Mutations in a two-helix minibinder against a Luteimonas DUF3060 protein

The starting design was a 66-residue minibinder, two helices joined by a loop, lying across the β-strands of a DUF3060 domain-containing protein from Luteimonas. All structures and binding effects described here were inferred by computation, and none was observed experimentally.

Target sequence: MRRPALRSPAPLTAGLLVAALAACGGPADDAPIAADNATSPATPGTLRDPASGAPCAGRDVHVTRDAFRIVLDGACGAVLVTASRGAINVDHATSLRVAGDHVTVLNRRVGDVEVTGSDNTLNLTEAGEVRIGGDRNTVLARNVTSVEFEGAGNTVDPSNAPDVHDDGRDNRVL

Starting binder sequence: MTHEELKELALEVLEGAQETIDEIIEKGHSPENKALALKVFEGAVELLDRLHEAMREAREREEAAQ

Predicted complex (target, then binder):
């Protein structure tokens, strides 16, 4: 078509955008849990089994390799852990789903949380809705908006008084 | 310590570890900084595991005393 338009050596754009991306990790910890309003990130793709220190930059994360030890930098999109026997640290995530077993999570701020695996320990500060379909999971948090149980033997230990709906058995909110 | 005191300590460990990891990574993504952040993270995981055990034990003592 007419596209040998060729010209566009606009080299300056590349250099400046690098500095702007560092700000993606800057949502203050007082920002509302953005998980319920996740917008399309500008950064494409999903981080699969990232190395520790990887910047999320709003991207989704999928952890698939067992025995993981992962520290992520900045704000992430949806974090999905299908692997087992590992530990992950996320500062801010739009959502968190743990389907593996024997996973330890350190996640300061998260929107919605779903735990379908068993024997997991989640250390959260701020969380929206927490749904637990697996068994023998433990959730520590400062604030949780709501808890829904479908599994058995789970414990949620919040510092506030969340709404609770329990369709399971032997579950506790402390 | 009571279960509630141990819970507050655990939450403070979580927040403190996160702040430390953030400060390390903010100085740069050098291999040395990544290794240090990972060590802080692993230490926090182990400390929180011990605090979860202590919280369980404290809760059991408090429930038995009722």
């Amino acid at each position: 078509m007419r596209r040998p338009a060729l010209r566009s050596p606009a080299p300056l754009t590349a250099g400046l955008l690098v500095a702007a991306l560092a700000a993606c990790g800057g949502p203050a910890d007082d920002a509302p849990i953005a998980a319920d309003n996740a917008t399309s990130p500008a950064t494409p793709g999903t981080l699969r089994d990232p190395a520790s220190g990887a910047p999320c930059a709003g991207r989704d994360v999928h952890v698939t390799r067992d025995a993981f030890r992962i520290v992520l930098d900045g704000a992430c999109g949806a974090v999905l852990v299908t692997a087992s026997r590992g530990a992950i640290n996320v500062d801010h995530a739009t959502s968190l789903r743990v389907a593996g077993d024997h996973v330890t999570v350190l996640n300061r701020r998260v929107g919605d949380v779903e735990v379908t695996g068993s024997d997991n320990t989640l250390n959260l500060t701020e969380a929206g809705e927490v749904r637990i379909g697996g068994d023998r999971n433990t959730v520590l948090a400062r604030n949780v908006t709501s808890v829904e149980f479908e599994g058995a033997g789970n414990t949620v230990d919040p510092s506030n008084a969340p709404d609770v709906h329990d369709d399971g058995r032997d579950n506790r909110v402390l | 310590m009571t279960h509630e005191e141990l819970k507050e300590l655990a939450l403070e460990v979580l927040e403190g570890a996160q702040e430390t990891i953030d400060e390390i990574i903010e100085k740069g993504h050098s291999p040395e900084n990544k290794a240090l952040a990972l060590k802080v993270f692993e230490g926090a995981v182990e400390l929180l595991d011990r605090l979860h055990e202590a919280m369980r034990e404290a809760r059991e003592r408090e429930e038995a005393a009722q």

The middle of the interface was largely hydrophobic. From the binder's first helix, Leu11 lay against the target's Leu140, Ala141 and Arg142, and Leu14 against Leu106, Asn123 and Leu124. From the second helix, Phe41, Val45 and Leu48 gathered around the target's Leu106, with His52 resting on Thr121 and Leu140.

Polar contacts surrounded this patch. The binder's His3 and Lys7 engaged the target's Asp157, while its Glu8, Glu15, Asp22 and Glu63 paired with target arginines. Near the loop, the binder's Ile25 and His29 met the target's Asp73. Each variant carried one mutation and was compared with the parent, meaning the best design up to that point.

For binding to the target, I25G was predicted to be beneficial. Ile25, late in the binder's first helix, had rested against the target's Asp73, whereas glycine made no lasting contact. A hydrocarbon side chain is a poor partner for a carboxylate, so removing it may have left Asp73 better exposed to water, or let this end of the binder settle more easily. The variant became the parent.

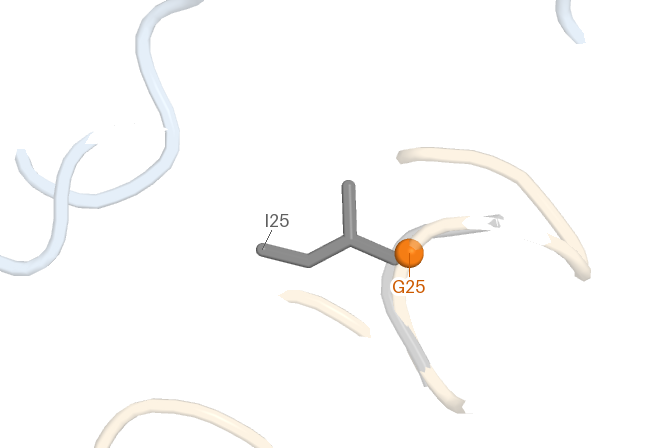
I25G, with the old binder laid onto the new pose and no target residue near enough to draw; close-ups show the old side chain in gray, the new one in orange and target residues in blue. Here and below, any dashes link polar atoms that lie close in one sampled model; the text counts only contacts that most of the models share.

F41W was predicted to make the binder much looser than the parent. Phe41, in the second helix, had covered the target's Val71, Ala87, Ile88, Asn89 and Leu106. With tryptophan there, the complex could not be modelled reliably, so its contacts were unknown. A reasonable inference was that this surface suited a phenyl ring and could not accommodate the larger indole. Phe41 was kept.

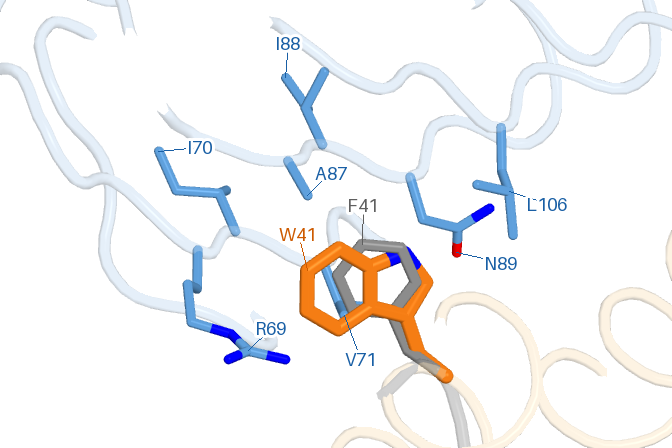
F41W among the target's Arg69, Ile70, Val71, Ala87, Ile88, Asn89 and Leu106.

The G28L variant was expected to bind more weakly than the parent. Neither glycine nor leucine at this loop position held a contact with the target, but the binder shifted and the neighbouring His29 lost its hydrogen bond to the target's Asp73. Glycine can adopt backbone angles that are costly for leucine, and the loop may have needed that freedom to position His29. The mutation was dropped.

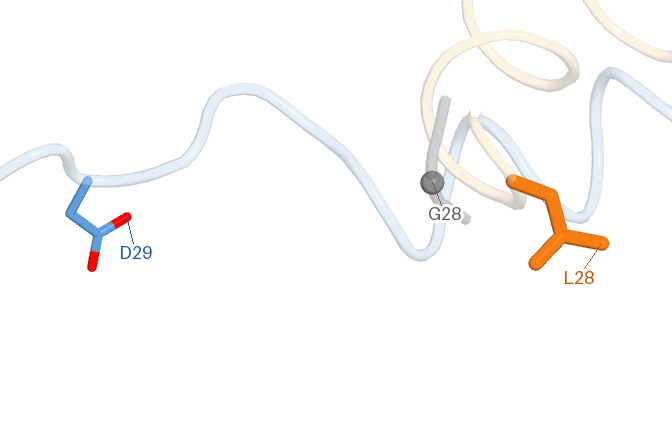
G28L, shown with the target's Asp29.

T20I was computed to impair binding. Position 20, in the first helix, had no persistent contact with the target as either threonine or isoleucine. The swap replaced a hydroxyl with a larger, nonpolar group, but the contacts offered no explanation for the result. Thr20 stayed.

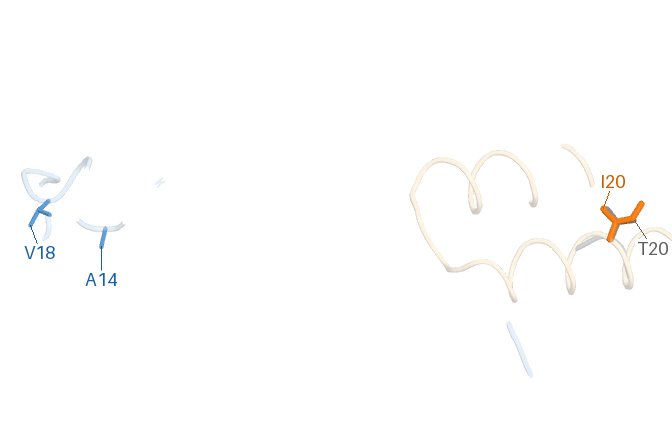
T20I, shown with the target's Ala14 and Val18.

H3V, applied to this parent, yielded a looser predicted binder. At the start of the first helix, His3 had hydrogen-bonded to the target's Asp157 and touched Leu174. Valine did neither. It is short and has no polar group to offer a carboxylate, so the loss plausibly reflected a weaker hold on this edge of the site. The parent kept His3.

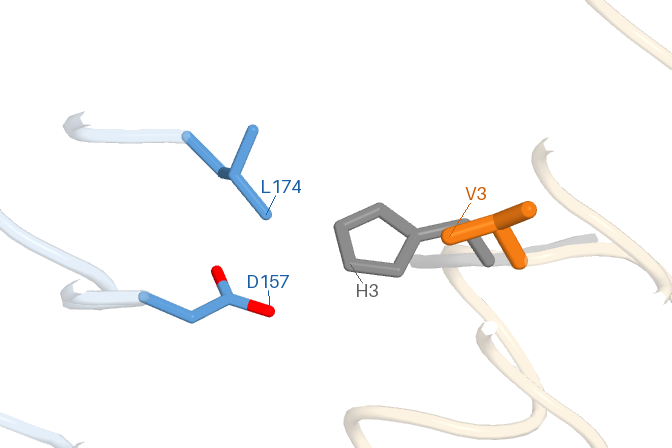
H3V beside the target's Asp157 and Leu174.

In the predictions, L14Y was strongly detrimental to binding. Tyrosine kept the contacts that the binder's Leu14 had made with the target's Leu106, Asn123 and Leu124. It also reached Asn107 and Arg108, hydrogen-bonding to their backbone. Elsewhere, the binder's Glu15 gained contact with Arg142 and Val45 with Ala87, but His3 lost its contact with Leu174, Gln18 with Asp91, and Leu48 with Asn123. The longer, rigid side chain may have disturbed the fit of both helices by more than its hydrogen bonds could repay. Leu14 was retained.

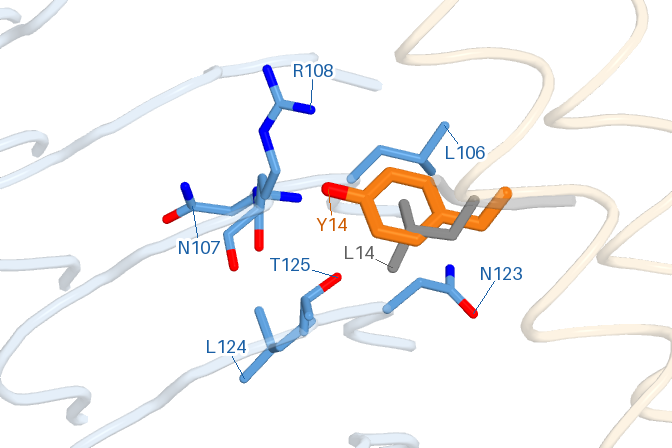
L14Y with the target's Leu106, Asn107, Arg108, Asn123, Leu124 and Thr125.

L48V was expected to leave the binder far looser than the parent. From the second helix, Leu48 had sat against the target's Leu106 and Asn123. Valine only grazed them, and the binder moved on the target. Being a carbon shorter and branched close to the backbone, valine probably could not fill the same space, so hydrophobicity alone did not seem to be enough here. The mutation was not carried forward.

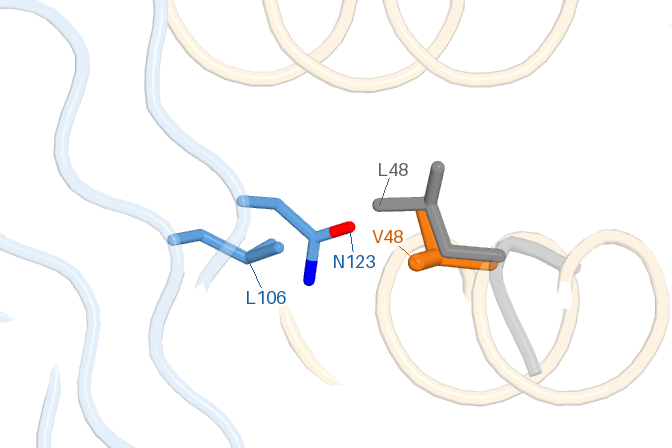
L48V facing the target's Leu106 and Asn123.

The L11F variant was predicted to bind much more strongly than the parent. Phenylalanine at this first-helix position touched the same target residues as leucine had: Leu140, Ala141 and Arg142. The gain therefore presumably came from a better fit to the same partners. A flat ring can cover more nonpolar surface than leucine, and can lie favorably along an arginine side chain. This variant, carrying I25G and L11F, became the parent.

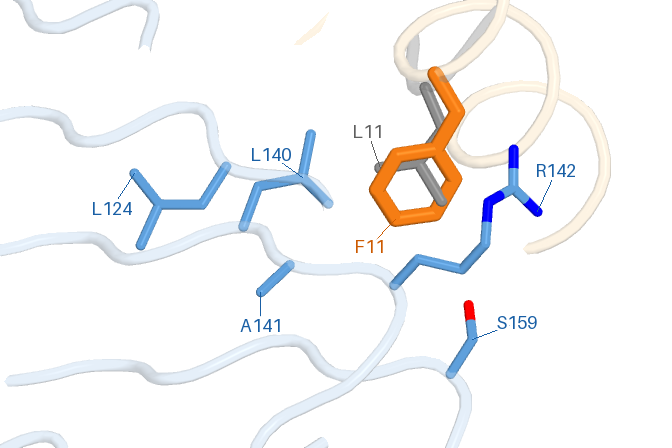
L11F with the target's Leu124, Leu140, Ala141, Arg142 and Ser159.

E46A was predicted to improve binding. Neither the glutamate nor the alanine at this second-helix position stayed in touch with the target, so the contacts did not account for the gain. Alanine favors helix formation, and the mutation removed a negative charge from an acidic binder, either of which might have helped indirectly. E46A joined I25G and L11F in the parent.

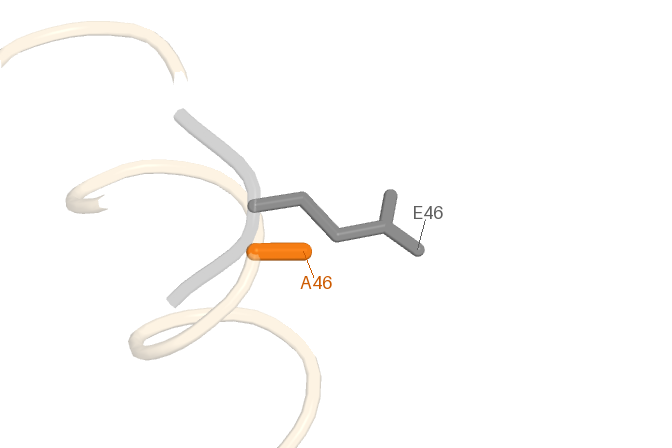
E46A, with no target residue close enough to be drawn.

Introducing K7Q yielded a far looser binder in the model. Lys7, in the first helix, had lain against the target's Leu140 and Asp157, formed a salt bridge with Asp157 and hydrogen-bonded to the backbone of Pro158. Glutamine kept the backbone bond and made hydrogen bonds to Asp157 and Ser159, while the binder's Val45 picked up contact with Leu106. The salt bridge and the packing were gone, however. Neutral hydrogen bonds apparently could not stand in for lysine's charge and long aliphatic stem. Lys7 stayed.

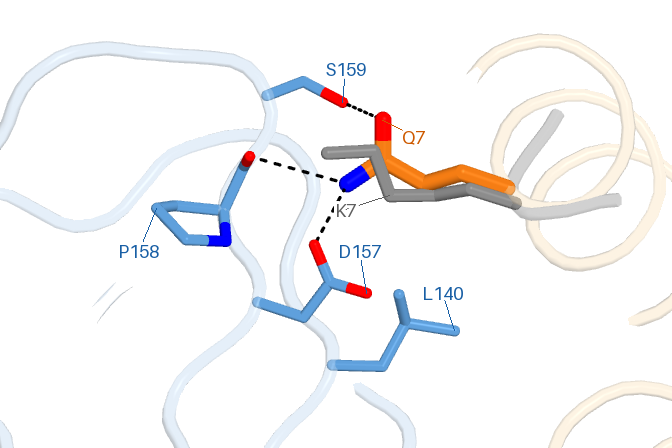
K7Q with the target's Leu140, Asp157, Pro158 and Ser159.

For binding, E8Q was computed to be detrimental. The binder's Glu8, next along the first helix, had formed a salt bridge with the target's Arg142. Glutamine lost that pairing and merely brushed Ser159. Since the two side chains are nearly the same size and shape, the missing charge was the likeliest cause. Glu8 was kept.

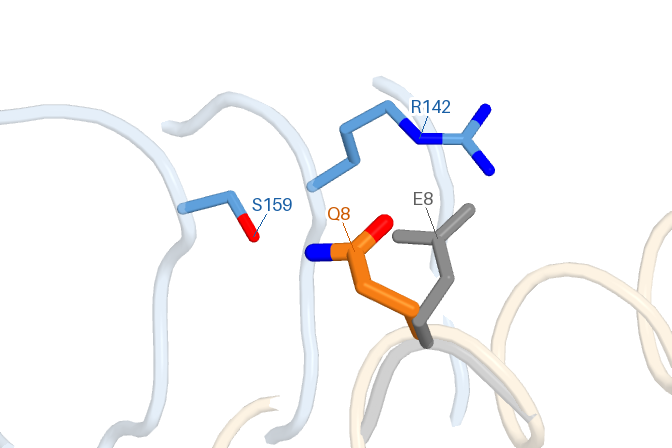
E8Q near the target's Arg142 and Ser159.

As modelled, E63M made the binder neither tighter nor looser than the parent. Glu63, near the end of the second helix, had formed a salt bridge with the target's Arg172, and methionine made no stable contact in its place. An ion pair at the rim of an interface competes with water and can contribute little, which may have been the case here. The parent was unchanged.

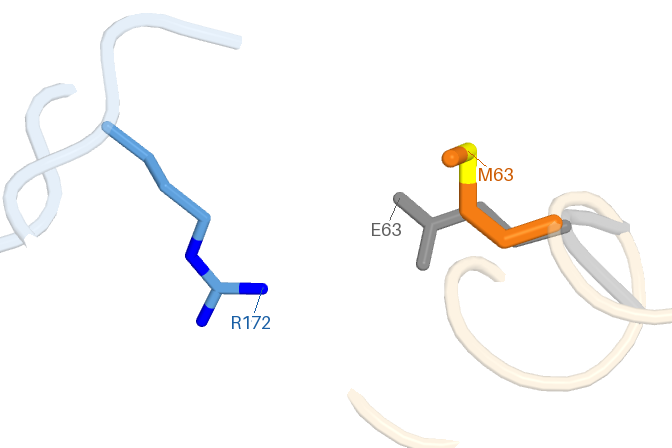
E63M near the target's Arg172.

The Q18R variant was expected to bind on par with the parent. Gln18, in the first helix, had hydrogen-bonded to the target's Asn89 and leaned on Asp91 and Arg108. Arginine kept these contacts and added a salt bridge to Asp73 and a hydrogen bond to the backbone of Leu72. Elsewhere, the binder's Ile21 came against Val71 and Phe41 against Arg69, while His29 stopped packing against Asp73 and Val45 left Thr104. The binder's Asp22 also ended up near the like-charged Asp73. These gains and losses may have cancelled, and Gln18 was retained.

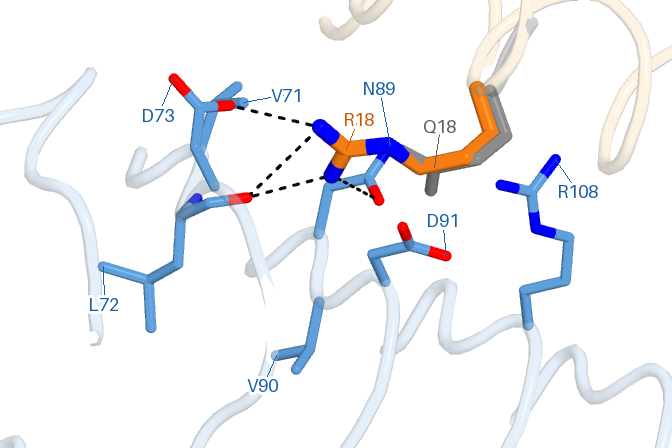
Q18R with the target's Val71, Leu72, Asp73, Asn89, Val90, Asp91 and Arg108.

E42D was predicted to impair binding severely. Glu42, in the second helix, had made only a glancing contact with the target's Arg69, whereas aspartate formed a salt bridge with it. The contacts thus did not explain the loss. Aspartate is a poorer helix former than glutamate and might have unsettled the helix beside the binder's Phe41, though this was only a guess. The mutation was dropped.

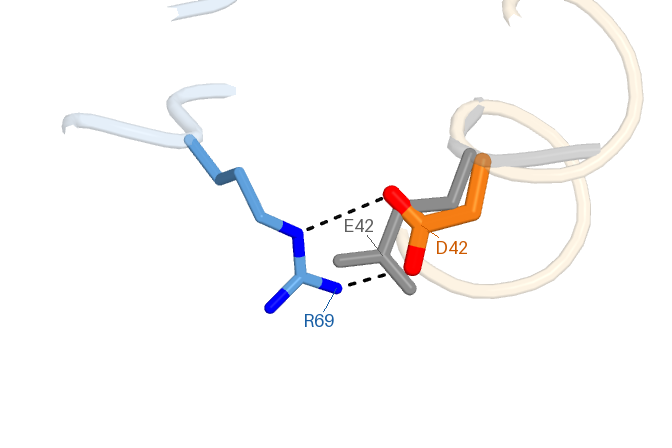
E42D beside the target's Arg69.

E63Q, applied to the parent, yielded an equivalent predicted binder. Glutamine gave up the salt bridge from the second helix to the target's Arg172 and hardly reached that residue. Together with E63M, this suggested that the ion pair was dispensable, whether its replacement was polar or nonpolar. The same glutamate-to-glutamine swap had carried a predicted cost at position 8, so the value of a salt bridge seemed to depend on its setting. Glu63 remained.

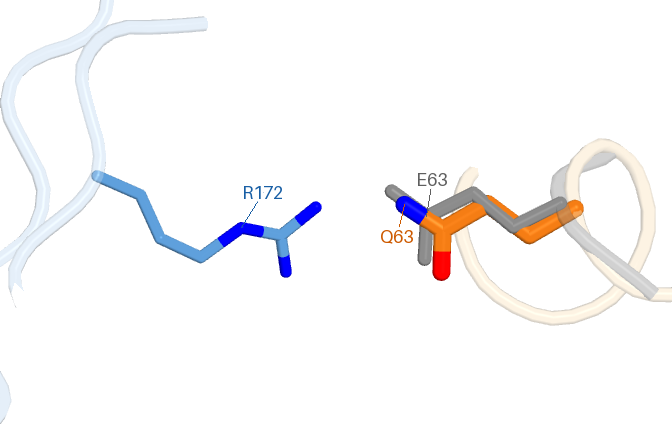
E63Q near the target's Arg172.

V45F was predicted to be highly detrimental to binding. In this parent, Val45 of the second helix rested on the target's Thr104. Phenylalanine kept that contact and extended to Ala87, but the binder's Leu38 lost touch with Arg69. Ala87 already lay against the binder's Phe41, so another ring may have crowded the area and displaced the start of the helix. Val45 was kept.

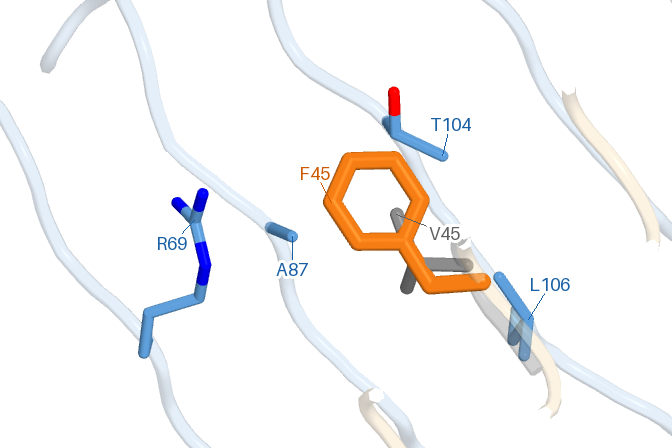
V45F with the target's Arg69, Ala87, Thr104 and Leu106.

H3Y was expected to leave the binder about as tight as the parent. Like histidine, tyrosine hydrogen-bonded to the target's Asp157, although it lost the contact with Leu174. Farther along the first helix, the binder's Glu15 gained packing against Arg142. Set beside H3V, which had lost both of histidine's contacts, this suggested that the bond to Asp157 mattered more than touching Leu174. His3 was retained.

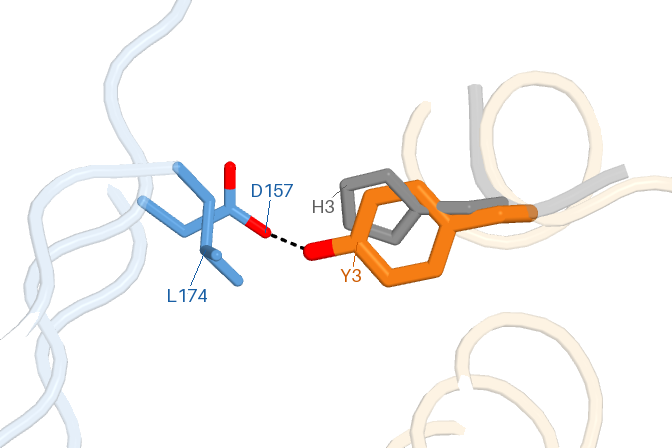
H3Y beside the target's Asp157 and Leu174.

The best design overall carried L11F, I25G and E46A. Its predicted binding was far better than that of the starting design, and its interface was modelled with confidence.

Final binder sequence: MTHEELKELAFEVLEGAQETIDEIGEKGHSPENKALALKVFEGAVALLDRLHEAMREAREREEAAQ

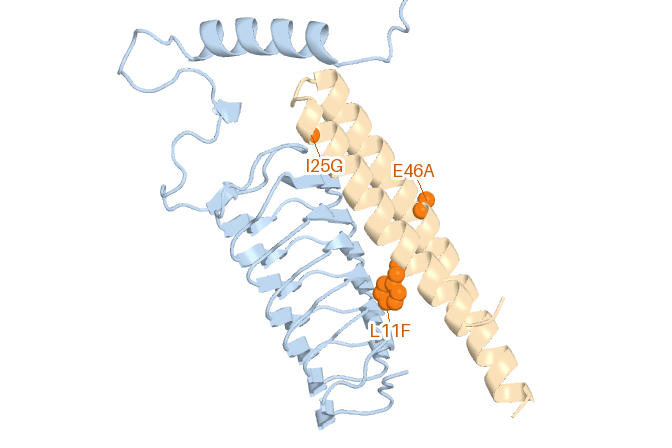
The whole final complex, with the target in pale blue, the binder in pale orange and the side chains that differ from the start as orange spheres.

For this target, the predictions favored a hydrophobic centre with closely matched side-chain sizes. That meant phenylalanine at binder position 11 over the target's Leu140, Ala141 and Arg142, leucines at 14 and 48 against Leu106 and Asn123, phenylalanine at 41 across Val71, Ala87 and Leu106, and a compact valine at 45 on Thr104. Around this centre, they favored lysine at 7 and a hydrogen-bonding side chain at 3 for the target's Asp157, and glutamate at 8 for Arg142. Glycine was preferred at 25 and 28, and alanine at 46, while positions 18 and 63 tolerated the alternatives tried.

The predictions argued against larger aromatics at binder positions 14, 41 and 45, shortening Leu48 or Glu42, neutralizing Lys7 or Glu8, and putting isoleucine at 20, leucine at 28 or valine at 3. They favored preserving the central fit and the charge pairs to the target's Asp157 and Arg142 over simply adding hydrogen bonds or salt bridges.